The target is UPF0102 protein A2907_02815 from the Parcubacteria group, or possibly one domain of it. The site pairs a helical face, which mixes nonpolar and charged side chains, with the exposed edge of a β-strand. The binder is a nanobody of 121 residues.

Target sequence: MDNITTGKYGENLATEFLMKKGYRILERNFKKPWGELDIIAEHGSDIIFIEVKTQNKDNRFFIKPEENITPFKKKQLIKSAGGYLAFKRRLDNKWRIDVIAVELSVGGISDIRHIENAVTE

Starting nanobody: QVQLVESGGGLVQAGGSLRLSCAASGFTYSNVEFRWYRQAPGKEREWVAAIKAADGSTYYADSVKGRFTISRDNAKNTVYLQMNSLKPEDTAVYYCNVLRYLNPNRLREYWGQGTQVTVSA

Predicted complex (target, then binder):
Amino acid sequence: MDNITTGKYGENLATEFLMKKGYRILERNFKKPWGELDIIAEHGSDIIFIEVKTQNKDNRFFIKPEENITPFKKKQLIKSAGGYLAFKRRLDNKWRIDVIAVELSVGGISDIRHIENAVTE
Amino acid sequence: QVQLVESGGGLVQAGGSLRLSCAASGFTYSNVEFRWYRQAPGKEREWVAAIKAADGSTYYADSVKGRFTISRDNAKNTVYLQMNSLKPEDTAVYYCNVLRYLNPNRLREYWGQGTQVTVSA
Repeated sequence: MDNITTGKYGENLATEFLMKKGYRILERNFKKPWGELDIIAEHGSDIIFIEVKTQNKDNRFFIKPEENITPFKKKQLIKSAGGYLAFKRRLDNKWRIDVIAVELSVGGISDIRHIENAVTE
Repeated sequence: QVQLVESGGGLVQAGGSLRLSCAASGFTYSNVEFRWYRQAPGKEREWVAAIKAADGSTYYADSVKGRFTISRDNAKNTVYLQMNSLKPEDTAVYYCNVLRYLNPNRLREYWGQGTQVTVSA
């Protein structure tokens, strides 16, 4: 399975999941020279930045997808979130960074987990 | 173990009707959404119809609205797709799909193996 196709499928499923939970999707695949963000949503007055992690395997080396985010990637996500808020003049909004983990298994089963406030500091 | 088994596909002339069935087992029917998708040769899989278990609400793609009806029989754990006024453009493999909410932050998606529908001119 093509990694681009798998990631797109996972992001679409994450978007659907968020919308059904009452999130309003503001942006998808936001890209600027200073940062990239998978999904940006609003829930109440909060701005929620969502990193989508799609995995296509059965082996669980005791590392959950949200635990696979490197310190470097965490810093990049925080920087990108701050950049977005400044770019849109929303620095006064409360915000957080969430992870949605999408696990794809053989046989047409997908498991989706939403980990709120998964990236801090 | 969750299983979705589709049946009722076949060959039918344009203007005809078919009823597809999806027998579902292995889960409780609270917090689920049943869906039908279809995939024509060389096309992306597309959503056709949905029914929410909680309140029985139904939803349809514009291309089938007024011609297709989704319904369910809770006693038989079966979801149906009644397809009337069939057109050659409806030719596809039809897939049963279930979204199951395990809790507010966890979603599981299941796919059946599909049933072929062929509509001849």

Numbering runs sequentially along each chain, without any antibody scheme. All structures and binding changes here are computed, and none has been checked by measurement.

At the start, the nanobody's CDR3 lies along the target strand, with backbone hydrogen bonds to Ser110, Ile112 and His114, while its side chains reach Tyr9, Leu13 and Phe17 on the helix. Each mutant is made from, and compared with, the best design so far, which I call the template.

The first substitution is Tyr101 to Ser in CDR3, where the tyrosine packs against the target's Phe17. Predicted binding is greatly reduced, and the mutant has no reliable placement on the target. Serine is probably too small and polar to cover the phenylalanine ring.

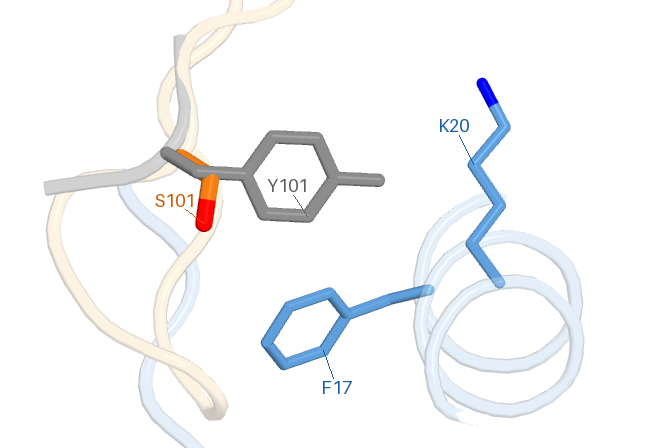
Tyr101 to Ser, overlaid on the template's pose near target Phe17 and Lys20, with the old side chain gray, the new one orange and target residues blue. Throughout, dashed lines are the polar contacts of just the one model drawn; the text follows the consensus of the predictions, so the two can differ.

Leu107 to Pro alters a CDR3 residue that rests on the target's Phe17 and Ile112 and pairs with the Ile112 backbone. This is expected to hurt badly. No convincing complex emerges, plausibly because proline lacks the amide hydrogen used in strand pairing and also gives up leucine's nonpolar reach.

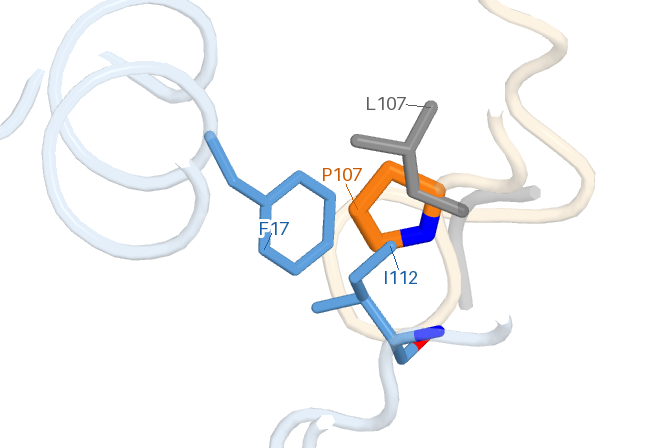
Leu107 to Pro, overlaid on the template's pose beside target Phe17 and Ile112.

Next comes Pro104 to Ser, at a CDR3 position whose backbone hydrogen-bonds to the target's Lys21. Predicted binding is improved, and this mutant becomes the template. Serine makes the same backbone bond, so the contacts here offer no explanation; the loop may settle more easily without the proline ring.

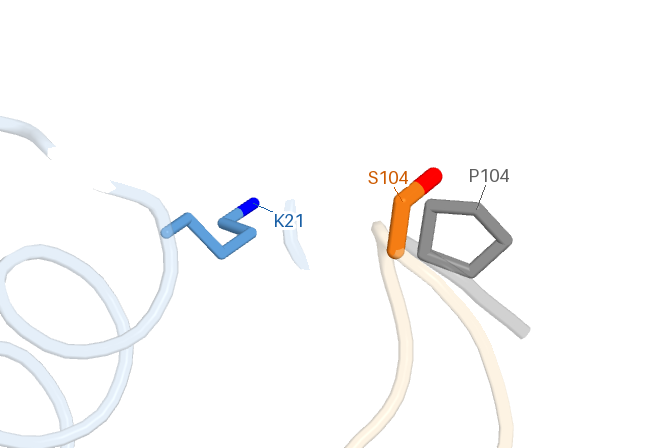
Pro104 to Ser, with target Lys21.

Arg106 to Ile replaces a CDR3 side chain that forms a salt bridge with the target's Asp111 and lies against Arg113. The result is a steep reduction in predicted binding, with the docking left uncertain. Isoleucine has neither the charge nor the length of arginine, and either loss could matter.

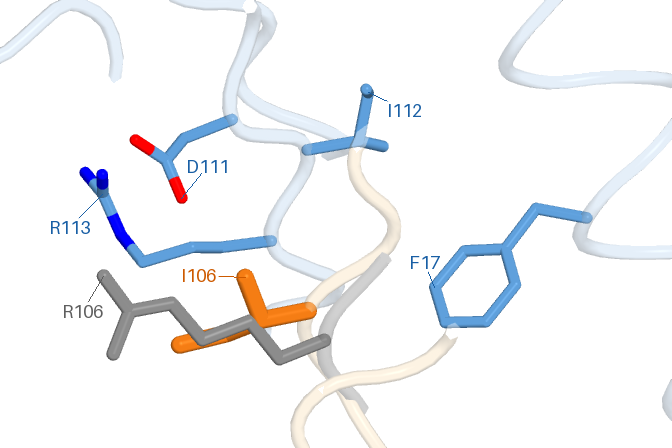
Arg106 to Ile, overlaid on the template's pose among target Phe17, Asp111, Ile112 and Arg113.

The neighboring substitution is Asn105 to Met. The asparagine hydrogen-bonds to the target's Lys21, packs on His114 and pairs with that residue's backbone. Methionine is expected to hurt severely, and the model cannot place the mutant with confidence. A longer, nonpolar chain may fit poorly in a spot that suits a compact amide.

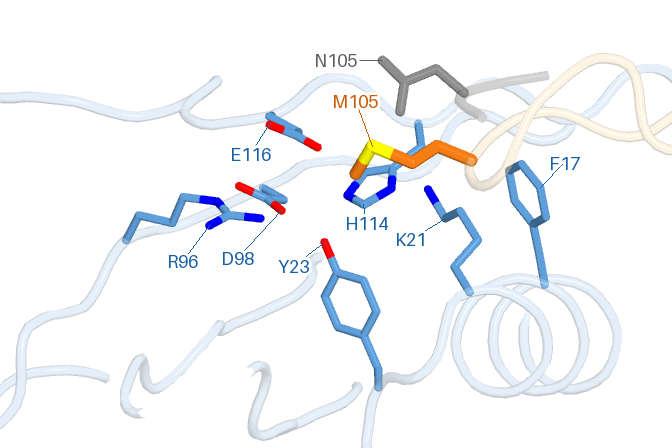
Asn105 to Met, overlaid on the template's pose near target Phe17, Lys21, His114 and Glu116.

Tyr101 to Lys returns to the nanobody's tyrosine, which in this template touches the target's Lys20 as well as Phe17. Predicted binding is sharply reduced, and no dependable pose is found. The likely trouble is that a positive charge arrives beside Lys20 while Phe17 loses its nonpolar partner.

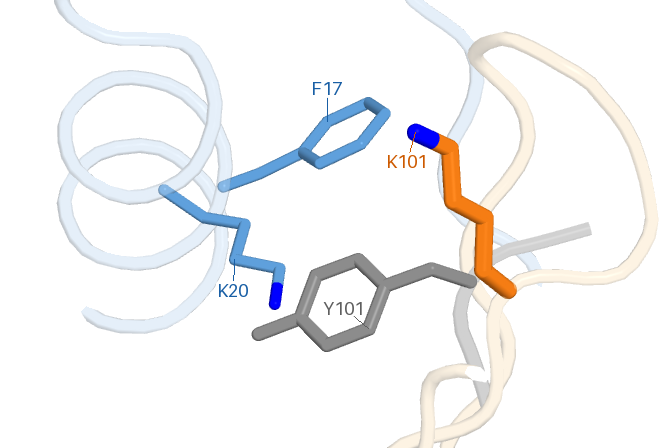
Tyr101 to Lys, overlaid on the template's pose by target Phe17 and Lys20.

Arg106 to Lys keeps the charge on the side chain that meets the target's Asp111 and Arg113. It is expected to hurt a great deal, leaving the binding mode unresolved. Since isoleucine and lysine fare alike, charge alone seems insufficient. Arginine's flat guanidinium group, which can stack on another arginine, may be what counts.

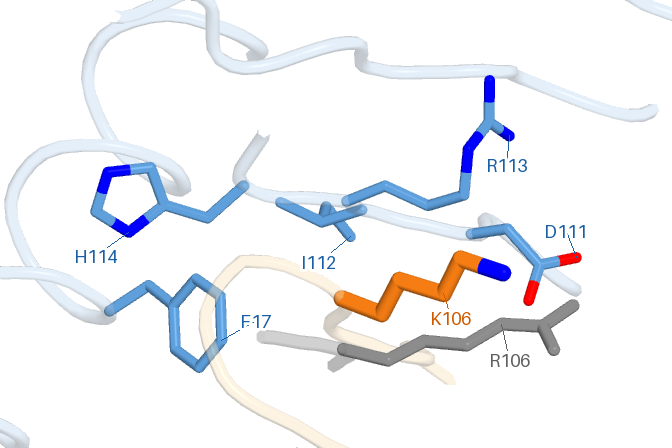
Arg106 to Lys, overlaid on the template's pose near target Asp111, Arg113 and His114.

With Tyr101 to Leu, an aliphatic side chain replaces the ring lying against the target's Phe17 and Lys20. Predicted binding is essentially unchanged, and the template keeps its tyrosine. Leucine still packs on Phe17, although the Lys20 contact goes, as does the hydrogen bond from the nanobody's Asn105 to Lys21. This suggests that nonpolar bulk against Phe17 matters more than aromaticity.

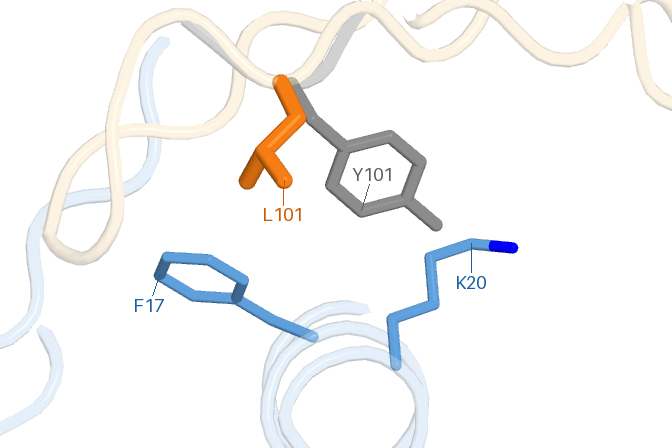
Tyr101 to Leu, with target Phe17 and Lys20.

At the end of CDR3, Tyr110 to Ser shrinks a residue that leans on the target's Ile109. Here predicted binding is reduced. Serine only grazes Gly108 and Ile109, so the isoleucine probably loses useful cover.

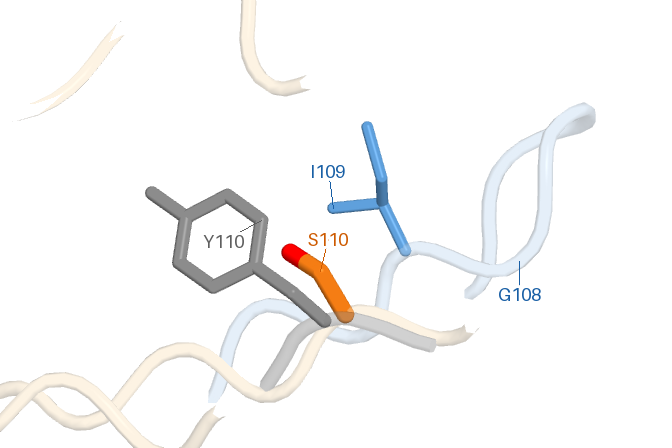
Tyr110 to Ser, with target Gly108 and Ile109.

Over in CDR1, Asn31 to Asp changes a residue that just brushes the target's Lys20. The substitution is expected to help and is carried into the template. Aspartate forms a salt bridge with Lys20. Because the two side chains are nearly the same shape, the added negative charge is the likely source of the gain.

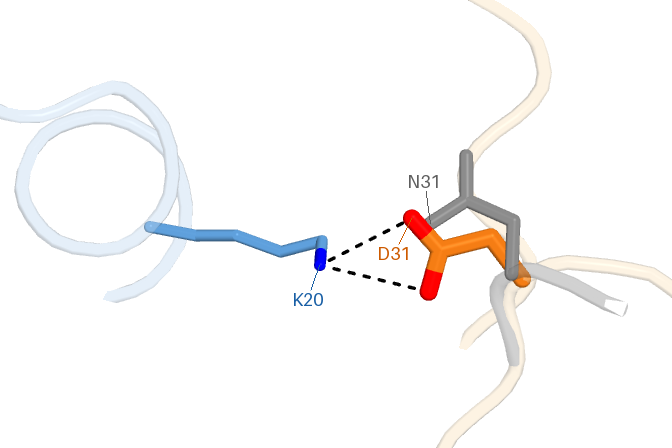
Asn31 to Asp, with target Lys20.

Tyr101 to Ser is now made on the template carrying Ser104 and Asp31, where the tyrosine still contacts the target's Phe17 and Lys20. Predicted binding is again heavily reduced, with no trustworthy pose. The gains elsewhere apparently cannot make up for uncovering Phe17.

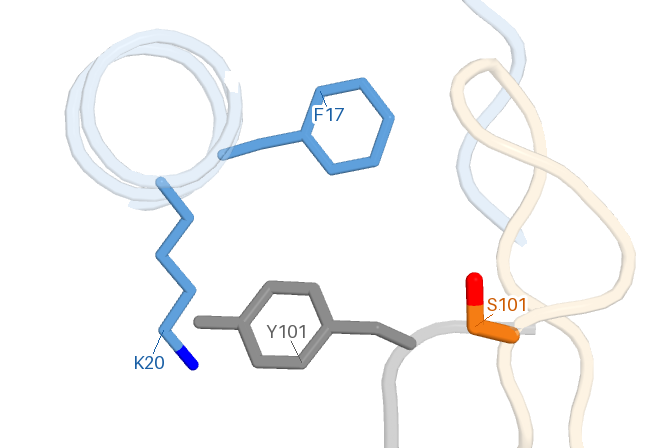
Tyr101 to Ser, with target Phe17 and Lys20.

Tyr101 to Asp puts an acid in place of that same ring, next to the target's Phe17 and Lys20. This is expected to hurt greatly, and the mutant finds no clear position on the target. Aspartate could in principle pair with Lys20, but of the replacements tried here only leucine is tolerated, which points to a need for nonpolar packing.

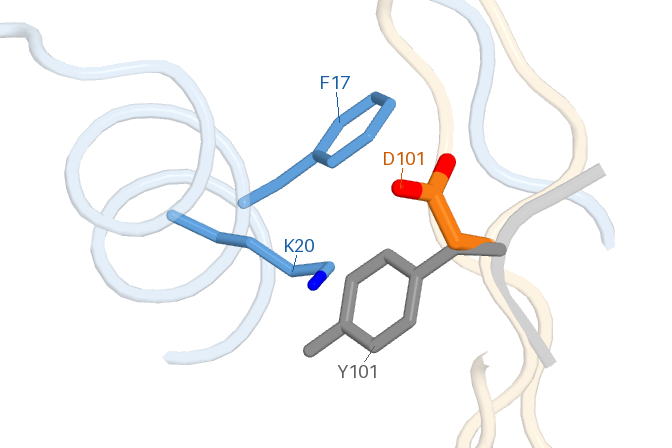
Tyr101 to Asp, overlaid on the template's pose by target Phe17 and Lys20.

Glu33 to Lys reverses a charge in CDR1. The glutamate formed a salt bridge with the target's Lys20 in the starting design, but has no stable target contact in the current template. Predicted binding is improved, and Lys33 joins the template. It forms a salt bridge with the target's Glu16, while the nanobody's Arg35 gives up its own bridge to that residue. The nanobody's Leu99 now packs on Glu16 and Tyr101 hydrogen-bonds to it, though Asn105 stops packing on the target's His114. With Asp31 serving Lys20, position 33 seems better used to complement Glu16.

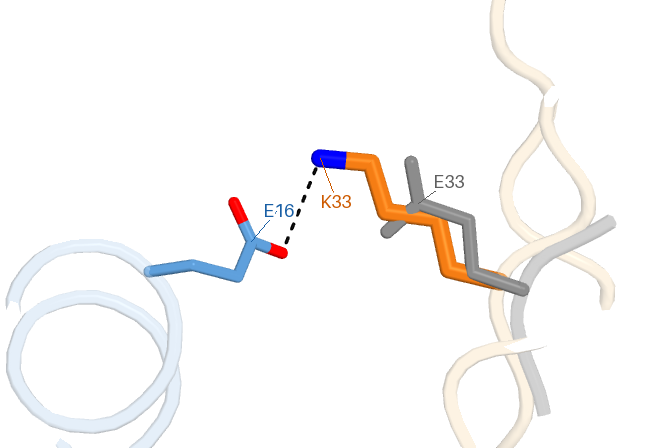
Glu33 to Lys, with target Glu16.

Glu109 to Leu changes a CDR3 residue that hydrogen-bonds to the target's Tyr9, packs on Tyr9 and Leu13, and pairs with the Ser110 backbone. A large reduction in predicted binding follows. Leucine keeps the backbone pairing and packs on Tyr9 and Ser110, but loses the Tyr9 hydrogen bond and the Leu13 contact. Elsewhere, the nanobody's Leu99 leaves Glu16 and Asn105 regains His114. The position appears to need both reach and a polar tip.

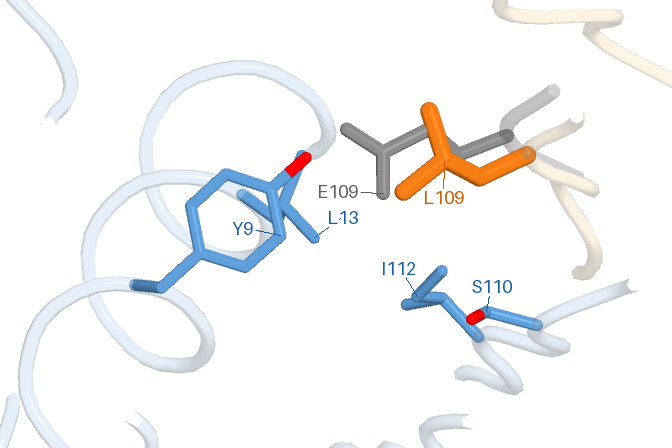
Glu109 to Leu, with target Tyr9, Leu13, Ser110 and Ile112.

Tyr110 to Gln swaps the ring resting on the target's Ile109 for a flexible amide. The change is expected to hurt. Glutamine still packs on Ile109, though the nanobody's Leu99 loses touch with Glu16. Taken with the serine result, this suggests that a broad ring covers Ile109, or supports the loop, better than a slimmer polar chain.

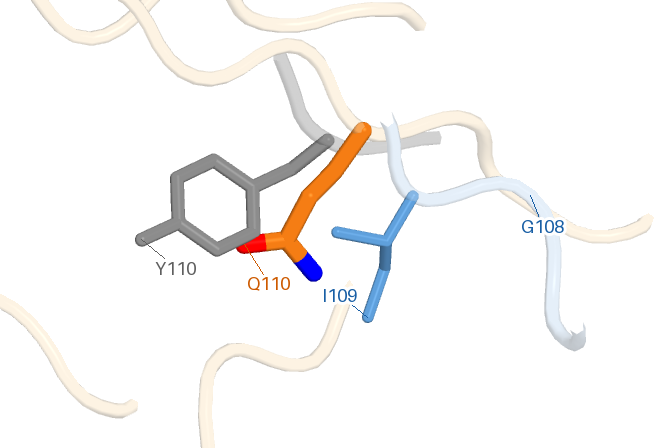
Tyr110 to Gln, with target Gly108 and Ile109.

Glu109 to Met revisits the glutamate that meets the target's Tyr9, Leu13 and Ser110. Predicted binding is reduced, though less than with leucine. Methionine packs on all these residues and keeps the backbone pairing, but the Tyr9 hydrogen bond is gone. The nanobody's Arg35 bridges to Glu16 again and Asn105 returns to His114, while Leu99 loses its Glu16 contact. Reaching Leu13 may soften the loss, but packing does not seem to replace the carboxylate.

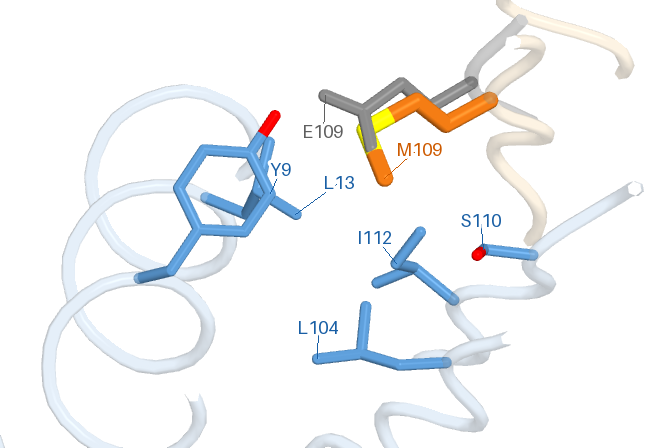
Glu109 to Met, with target Tyr9, Leu13, Leu104, Ser110 and Ile112.

The best design therefore combines Pro104 to Ser, Asn31 to Asp and Glu33 to Lys. Its predicted binding is greatly improved over the start, and its interface is modelled with confidence.

Final nanobody: QVQLVESGGGLVQAGGSLRLSCAASGFTYSDVKFRWYRQAPGKEREWVAAIKAADGSTYYADSVKGRFTISRDNAKNTVYLQMNSLKPEDTAVYYCNVLRYLNSNRLREYWGQGTQVTVSA

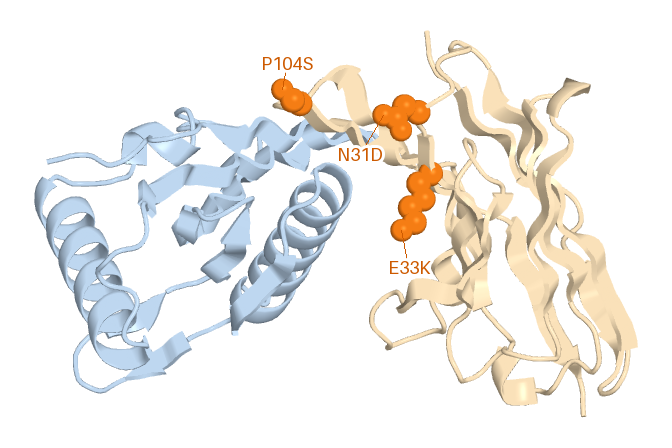
The final complex, with the target pale blue, the nanobody pale orange and the side chains that differ from the start as orange spheres.

For this target, the predictions favor a binder that pairs along the strand edge, here through the backbones of residues 105, 107, 109 and 111, and covers Phe17 with large nonpolar side chains: tyrosine or leucine at 101, and leucine at 107. They favor glutamate at 109 for the target's Tyr9, tyrosine at 110 over Ile109, arginine at 106 against Arg113, asparagine at 105 and serine over proline at 104. The binder's Arg108 pairs with Asp111 in the final model, but was never varied. On the helix, the predicted gains come from matching charges, with an acid at 31 for Lys20 and a base at 33 for Glu16. The changes to avoid, by the same predictions, are small or charged residues at 101, proline at 107, methionine at 105, isoleucine or even lysine at 106, nonpolar replacements at 109 and smaller polar ones at 110.